Client: The target is a DUF4304 domain-containing protein: MKITQETISKLNELGYNVWADDKYGFVDMNDYNSATHIGIGTKSHSDDWFCKSFKTPKEKEVTVEWVLDKISKENRYKSLYEYLQKIADKHSISIYPASYGIGVASLFNRSKDIEMVSNKLHSLGLKFKNELSQGGWVYRFIVSKDSENMRVLESLKSA

The starting minibinder is: MTAKELKKLGKRLAKKIKKNPKNKEKAQTMLEILEFRLDKVKAGLGYTPKEQKELIKMIRSIMKLAEKVINN

Predicted complex (target, then binder):
């Protein structure tokens, strides 16, 4: 990955922790030359929902603007993530970022909990994909990060 | 999540992966959740440097177990 120390320092000044990464996180956190990904996390507990590793351009320098664009795109869905987290806290369910949405998963074969959450979200009009079922129960699904789900969430706040 | 809670989660996930050596879908889900937890640990929010080092090592070992299931 091509990144300057000036870029890293600027991101730190803007309130972000930055580390070198790869697909499975085995690269040394300081070895940007070997890294294929950049890890970004906030330094503040009030914004700690955002912590993600992004695949970087192969032949282009990673700039402050490139990183801020990735953060801005994730921030569009902050309220959806927070809403799902409130539901998950009731049901022993994990909420995690996936490449194409927000993952909702039962870690310990508590399929009734994941099924109840799935039914609740569906009744509210939220769209989700990639339901996994074994023996009639759901392991995980992916809540879409899109404008329709954000509109549904906003209508729930107004009611 | 505290370091103690994450160590407990790691032990439970390792056992689950070992008990389900043919279930690629569960292993993939666990790998994705572990990647998220690893990112949290690497960000350093709420962990001492010693805890970070220990947790990274633990999470990586469990991710290797999940990867073997996924790629088999």
């Amino acid at each position: 990955m091509k990144i300057t120390q000036e870029t890293i320092s600027k991101l730190n000044e803007l309130g972000y922790n930055v580390w070198a990464d790869d697909k499975y996180g085995f690269v040394d956190m300081n070895d940007y030359n070997s890294a294929t990904h950049i890890g970004i996390g906030t330094k503040s507990h009030s914004d700690d929902w955002f912590c993600k590793s992004f695949k970087t351009p192969k032949e282009k320098e990673v700039t402050v603007e490139w990183v801020l664009d990735k953060i801005s795109k994730e921030n569009r869905y902050k309220s959806l993530y927070e809403y799902l987290q409130k539901i998950a806290d009731k049901h022993s369910i994990s909420i995690y970022p996936a490449s194409y949405g927000i993952g909702v998963a039962s870690l310990f074969n508590r399929s009734k909990d994941i099924e109840m959450v799935s039914n609740k979200l569906h009744s509210l009009g939220l769209k989700f994909k990639n339901e996994l079922s074994q023996g009639g129960w759901v392991y995980r699904f992916i809540v879409s990060k899109d404008s329709e789900n954000m509109r549904v969430l906003e209508s729930l706040k107004s009611a | 999540m505290t370091a103690k809670e994450l160590k407990k989660l790691g032990k439970r996930l390792a056992k689950k992966i070992k008990k389900n050596p043919k279930n690629k879908e569960k292993a993939q889900t666990m790998l994705e959740i572990l990647e998220f937890r690893l990112d949290k640990v690497k960000a350093g929010l709420g962990y001492t440097p010693k805890e970070q080092k220990e947790l990274i090592k633990m999470i990586r070992s469990i991710m290797k177990l999940a990867e073997k299931v996924i790629n088999n």

Consultant: All structures and binding changes discussed here are predictions, not measurements.

Client: Binder Asn23, in a loop, grazes target Gln134. With asparagine 23 to aspartate, how does binding compare with the start?

Consultant: It is predicted to be comparable, so the start remains the current lead. The variant cannot be placed reliably on the target, leaving no contacts to interpret.

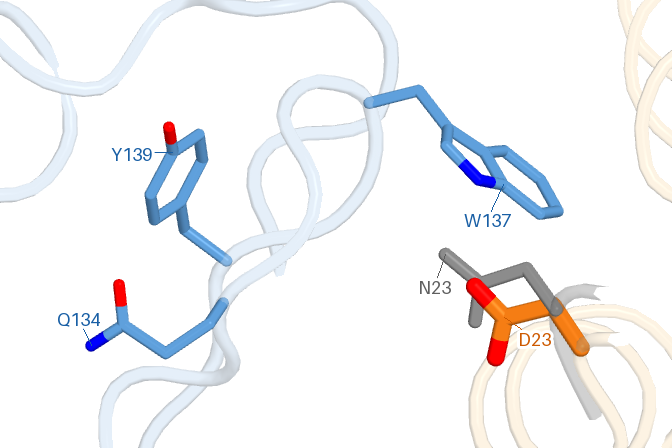
Asparagine 23 (gray) to aspartate (orange), with target Gln134, Trp137 and Tyr139 in blue. Each close-up shows one of several predicted models, with close polar atoms joined by dashes; a bond that most other predictions lack is treated as absent in the text.

Client: Binder Leu13 brushes target Leu107. Lys40 hydrogen-bonds to the target's Asp48 backbone and touches Cys51, while Ala43 meets target Trp19 and bonds through its backbone to Asn17. Do leucine 13 to methionine, lysine 40 to serine and alanine 43 to leucine together help or harm?

Consultant: They harm predicted binding and are left behind. No dependable arrangement emerges. Crowding at 43 or losing lysine's bond could matter, but neither is isolated.

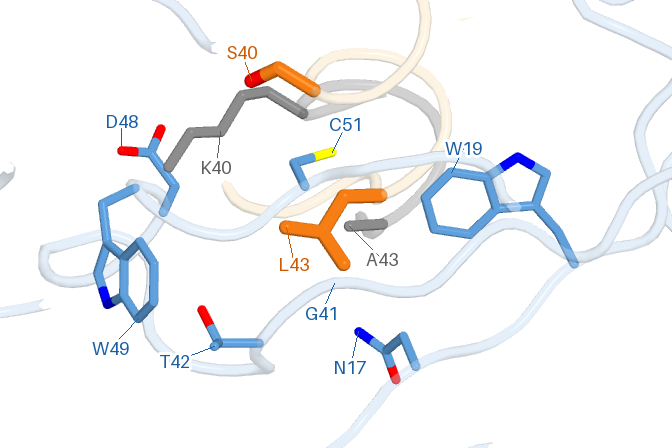
Alanine 43 to leucine and lysine 40 to serine, with target Asn17, Trp19, Asp48 and Cys51.

Client: Lys26, in binder helix 2, skims target Asn109, Gln134 and Trp137. Does the lysine 26 to alanine variant hold on as well?

Consultant: Yes, even better in the prediction, and it becomes the current lead. Ala26 and Thr29 settle against target Val138, and binder Leu13 reaches target Phe108. Removing a long, little-used side chain probably lets the helix sit closer.

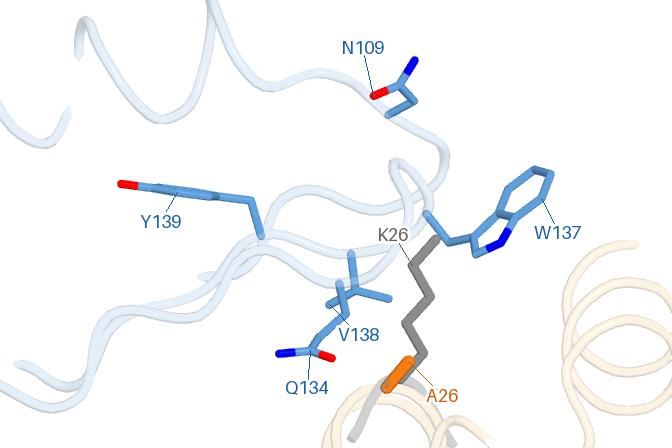
Lysine 26 to alanine, with target Asn109, Gln134, Trp137 and Val138.

Client: In helix 2, Phe36 rests on target Tyr96 and Pro97, and Ala43 contacts target Trp19 and Asn17. What happens with phenylalanine 36 to valine plus alanine 43 to glycine?

Consultant: Computed binding weakens, so neither stays. Val36 keeps both partners, while Gly43 retains the backbone bond but loses Trp19. Less nonpolar surface, or glycine's tendency to loosen helices, may be responsible.

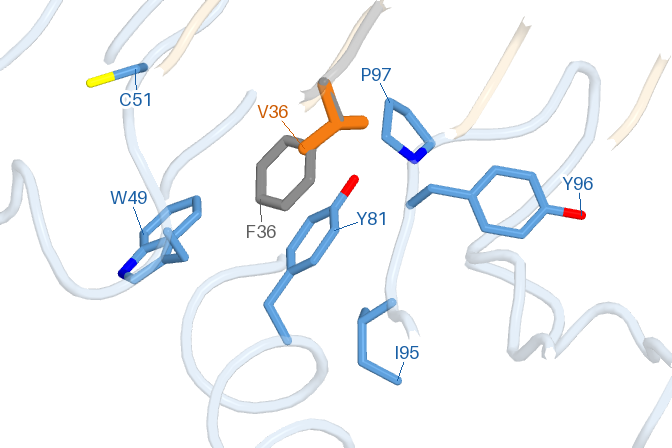
Phenylalanine 36 to valine, with target Tyr81, Tyr96 and Pro97.

Client: Glu25, also in helix 2, touches and hydrogen-bonds to target Gln134. Would skipping glutamate 25 to isoleucine mean missing a better binder?

Consultant: No, expected binding is about the same, and the current lead stands. Ile25 gives up that bond and only brushes target Leu132, Ser133 and Arg140, suggesting that glutamate's bond contributes little overall.

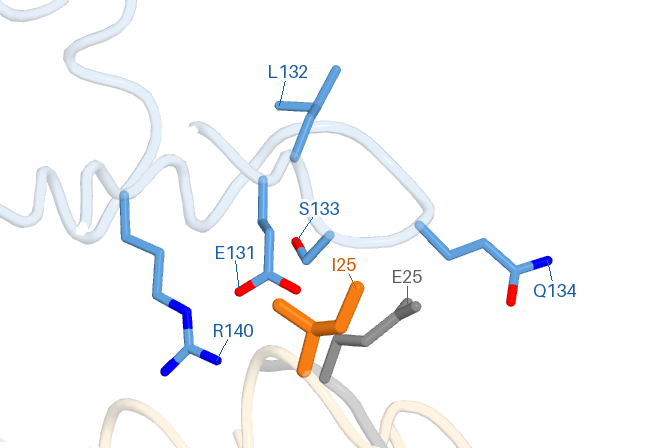
Glutamate 25 to isoleucine, with target Leu132, Ser133, Gln134 and Arg140.

Client: Binder loop residue Asn20 lies against target Trp137. How does asparagine 20 to tryptophan compare with the current lead?

Consultant: Modelled binding is comparable, so Asn20 stays. Tryptophan meets the same Trp137 and finds no further partner, which may be why its bulk adds little.

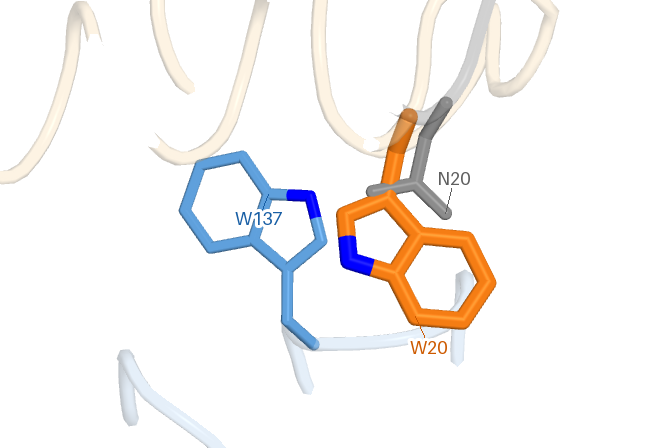
Asparagine 20 to tryptophan, with target Trp137.

Client: Binder Asn23 now lightly touches target Gln134, Gly135 and Trp137. Does asparagine 23 to aspartate help or harm in this background?

Consultant: It helps predicted binding and joins the current lead. Asp23 nestles into the target loop, hydrogen-bonding to Ser133, Trp137 and the backbone of Gln134 and Gly135. A carboxylate suits such a cluster of hydrogen-bond donors. The mutation is neutral alongside Lys26, so Ala26 probably allows the approach it needs.

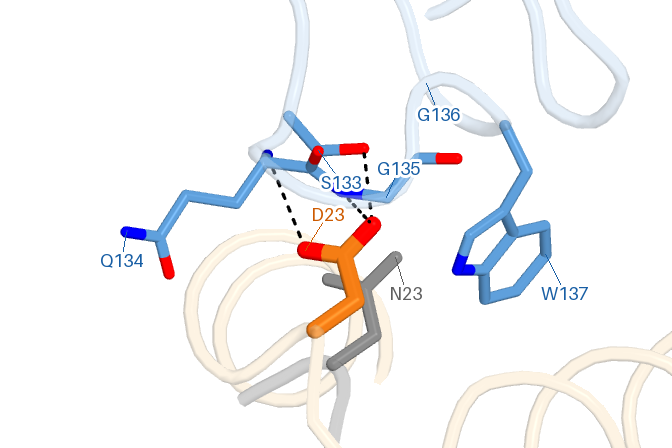
Asparagine 23 to aspartate, with the target loop from Ser133 to Trp137.

Client: Binder Leu13 contacts target Phe108 and Trp137; Glu25 meets target Ser133 and bonds to the Gln134 backbone; Phe36 touches target Tyr81, Tyr96 and Pro97. With leucine 13 to isoleucine, glutamate 25 to leucine and phenylalanine 36 to histidine, does the binder hold as well?

Consultant: Yes, it is predicted to hold better, and all three carry forward. Leu25 lies across target Glu131, Ser133 and Arg140, its backbone bonding to Gln134. Ile13 only skims target Leu107 and Trp137, and His36 keeps target Pro97. Leucine's broader packing is a plausible cause, but the credit cannot be divided.

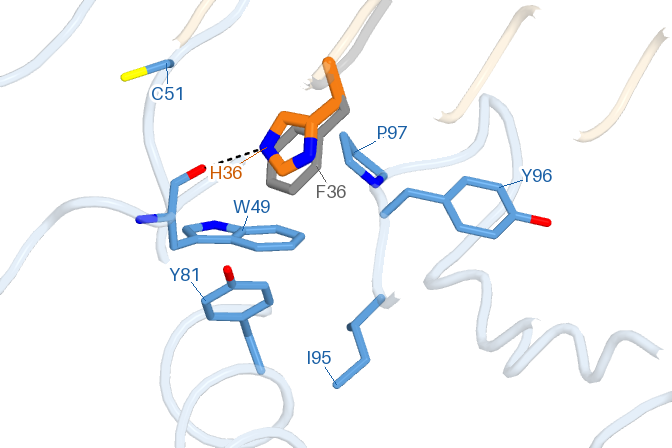
Phenylalanine 36 to histidine, with target Tyr81, Tyr96 and Pro97.

Client: Leu25 has those contacts, binder Met30 sits against target Leu107, Trp137 and Val138, and Lys64 in helix 3 meets target Phe26. What happens with leucine 25 to lysine, methionine 30 to alanine and lysine 64 to glutamate?

Consultant: Modelled binding gets weaker, so the current lead stands. Lys25 trades leucine's packing for a salt bridge to target Glu131, while Ala30 and Glu64 scarcely reach target Trp137 and Phe26, respectively. One charge pair may not repay the combined loss of packing.

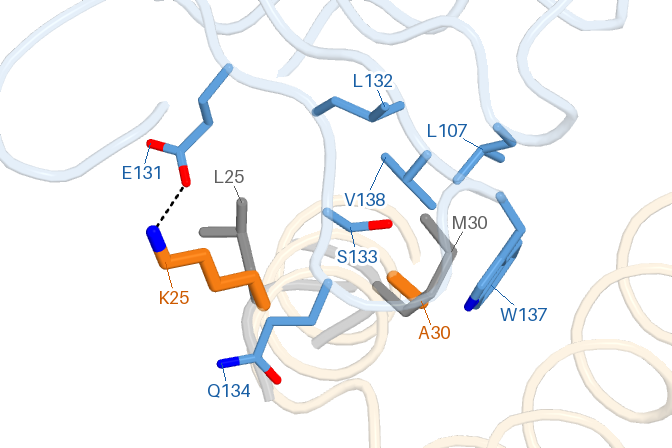
Leucine 25 to lysine and methionine 30 to alanine, with target Leu107, Glu131, Trp137 and Val138.

Client: Leu38, in helix 2, just reaches target Tyr24 and Gly25. Would leaving out leucine 38 to serine cost us a better binder?

Consultant: No, predicted binding hardly moves, and Leu38 stays. Serine makes no lasting target contact, so this position appears peripheral.

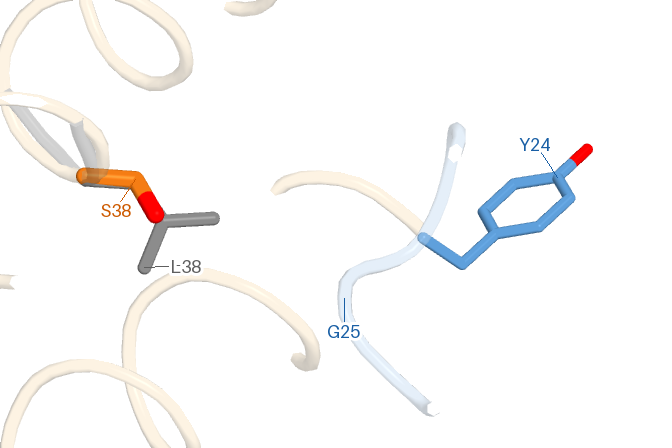
Leucine 38 to serine, with target Tyr24 and Gly25.

Client: Thr29, in helix 2, fits against target Tyr96, Val138 and Arg140, hydrogen-bonding to the arginine. How does threonine 29 to phenylalanine compare?

Consultant: It is computed to bind worse than the current lead and is set aside. The ring touches target Glu131, Ser133, Val138 and Arg140, but loses Tyr96 and the hydrogen bond. Binder Leu25 also loses its bond to target Gln134. The site seems to prefer something compact and polar.

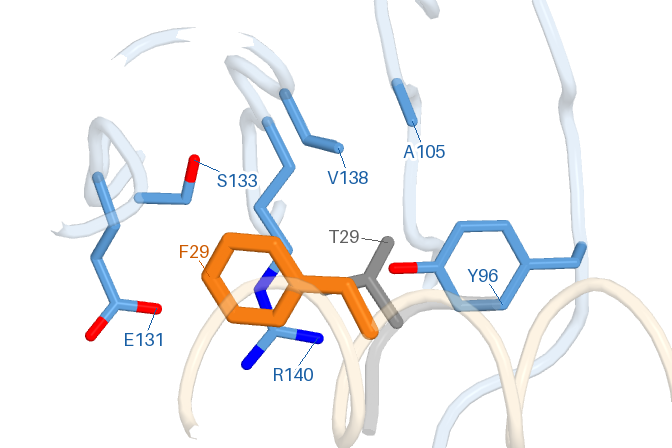
Threonine 29 to phenylalanine, with target Tyr96, Glu131, Val138 and Arg140.

Client: From those same threonine contacts, does threonine 29 to tyrosine help or harm?

Consultant: It harms expected binding, so Thr29 remains. Tyr29 hydrogen-bonds to target Glu131 and leans on Val138 and Arg140. Both aromatic replacements forfeit target Tyr96 and the Arg140 bond, suggesting that a hydroxyl on a long ring cannot replace threonine's close fit.

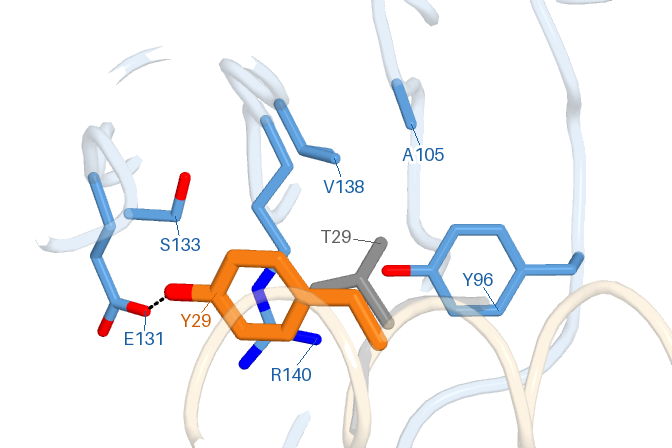
Threonine 29 to tyrosine, with target Tyr96, Glu131, Val138 and Arg140.

Client: Lys42, late in helix 2, touches target Trp19 and Met29 and forms a salt bridge with Asp21. Does the lysine 42 to phenylalanine variant hold as well?

Consultant: Yes, just as well by prediction, and the current lead is unchanged. Phe42 has no consistent target partner. Binder Glu32 gains a bond to the target's Ser99 backbone, but the contacts do not really explain why the losses cost so little.

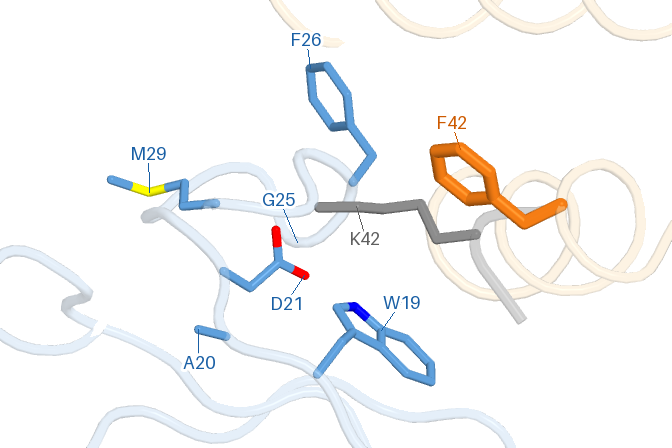
Lysine 42 to phenylalanine, with target Trp19, Asp21 and Met29.

Client: Binder Met30 still meets target Leu107, Trp137 and Val138, while nearby Glu32 touches target Tyr96 and forms a salt bridge with Arg140. What happens with methionine 30 to alanine plus glutamate 32 to aspartate?

Consultant: Predicted binding improves, making this the current lead. Ala30 only grazes target Trp137, and Asp32 keeps target Tyr96 without the salt bridge. Meanwhile, binder Ile13 gains target Leu107 and Phe108, and binder Ile33 also gains Leu107. Shorter side chains may let their neighbours settle in. Neither mutation is isolated, though, and Ala30 also appears in a variant that fares worse.

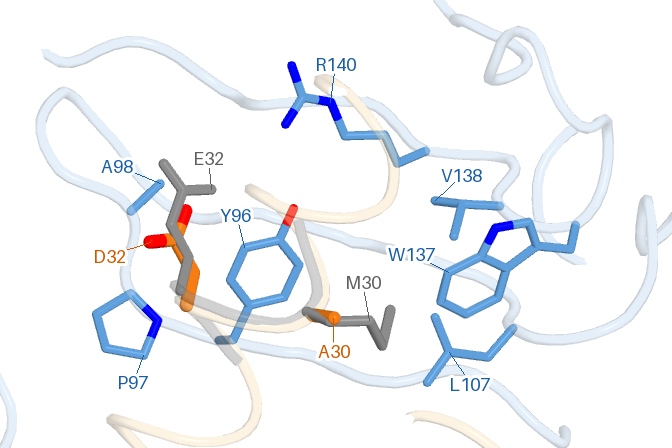
Glutamate 32 to aspartate and methionine 30 to alanine, with target Tyr96, Leu107, Trp137 and Arg140.

Client: Arg60, in helix 3, lies on target Tyr24 and Phe26 and bonds to the Tyr24 backbone. Would passing over arginine 60 to tyrosine mean missing a better binder?

Consultant: No, computed binding is similar, so Arg60 stays. Tyr60 spreads along target Lys23 through Phe26 and bonds to the backbone of Asp22 and Gly25. Both side chains offer a flat surface and a hydrogen-bond donor, which may make them interchangeable here.

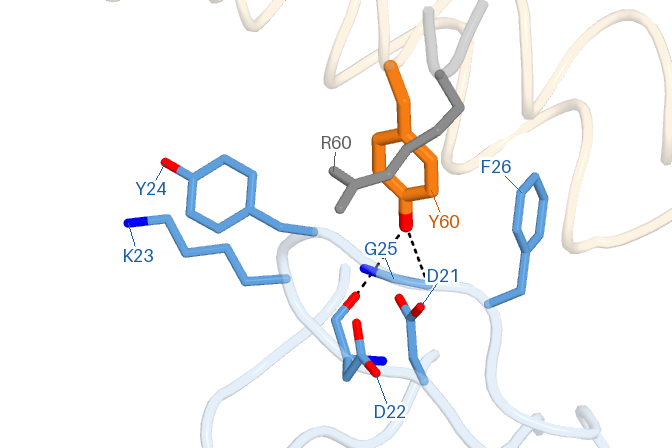
Arginine 60 to tyrosine, with target Asp21 through Phe26.

Client: Binder Asp23 sits against target Ser133 and Gln134, bonding to Ser133 and the backbone of Gln134 and Gly135. How does aspartate 23 to serine compare with the current lead?

Consultant: It is predicted to bind far worse, so Asp23 stays. Ser23 makes only glancing contact with target Ser133, and those hydrogen bonds disappear. A short, neutral hydroxyl probably cannot engage several donors as the carboxylate does.

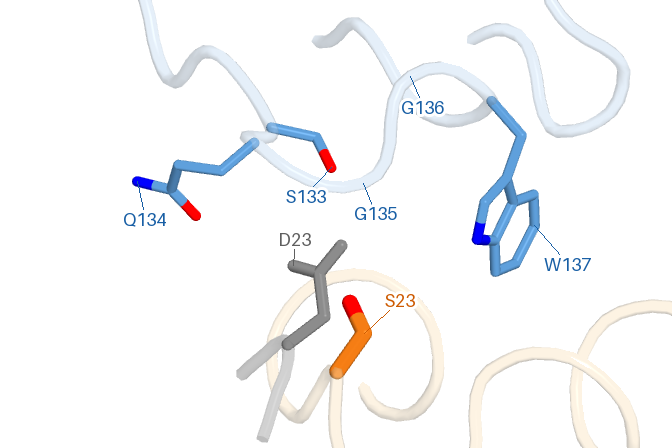
Aspartate 23 to serine, with target Ser133, Gln134 and Gly135.

Client: Which design ranks best overall?

Consultant: The one carrying Ile13, Asp23, Leu25, Ala26, Ala30, Asp32 and His36. It is predicted to bind far better than the start, with a confidently modelled interface.

Its sequence is: MTAKELKKLGKRIAKKIKKNPKDKLAAQTALDILEHRLDKVKAGLGYTPKEQKELIKMIRSIMKLAEKVINN

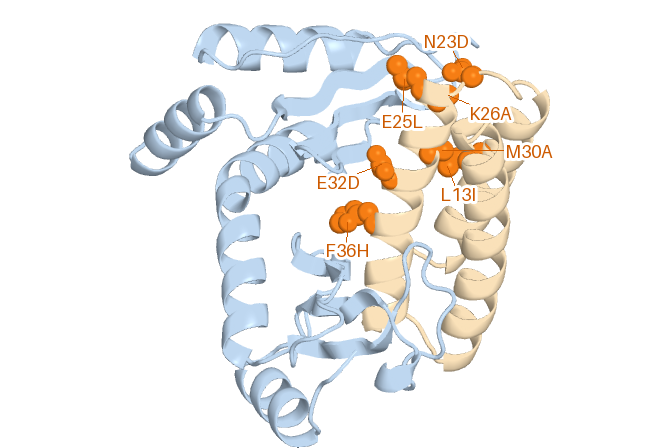
The final complex, with the target pale blue, the binder pale orange and side chains that differ from the start as orange spheres.

Client: What does this target want from a binder?

Consultant: The predictions most clearly favor three neighbouring features: aspartate at binder position 23 to bond with the target's Ser133 to Gly135 loop, a small residue at 26 against target Trp137 and Val138, and threonine at 29 to touch target Tyr96 and bond to Arg140.

Around them, the favored design lays Leu25 across target Glu131, Ser133 and Arg140, and covers the target's Leu107 and Phe108 patch with nonpolar Leu9, Ile13 and Ile33. Binder Asp32 and His36 meet target Tyr96, while Lys40 bonds to the target's Asp48 backbone and Ala43 rests on target Trp19. Support for these comes only from grouped mutations or modelled contacts.

The predictions argue against serine at 23, lysine at 26 and aromatic rings at 29, and more tentatively against glycine or leucine at 43. Positions 20, 38, 42 and 60 tolerate the replacements tried, but extra aromatic bulk at 20, 42 or 60 brings no predicted gain.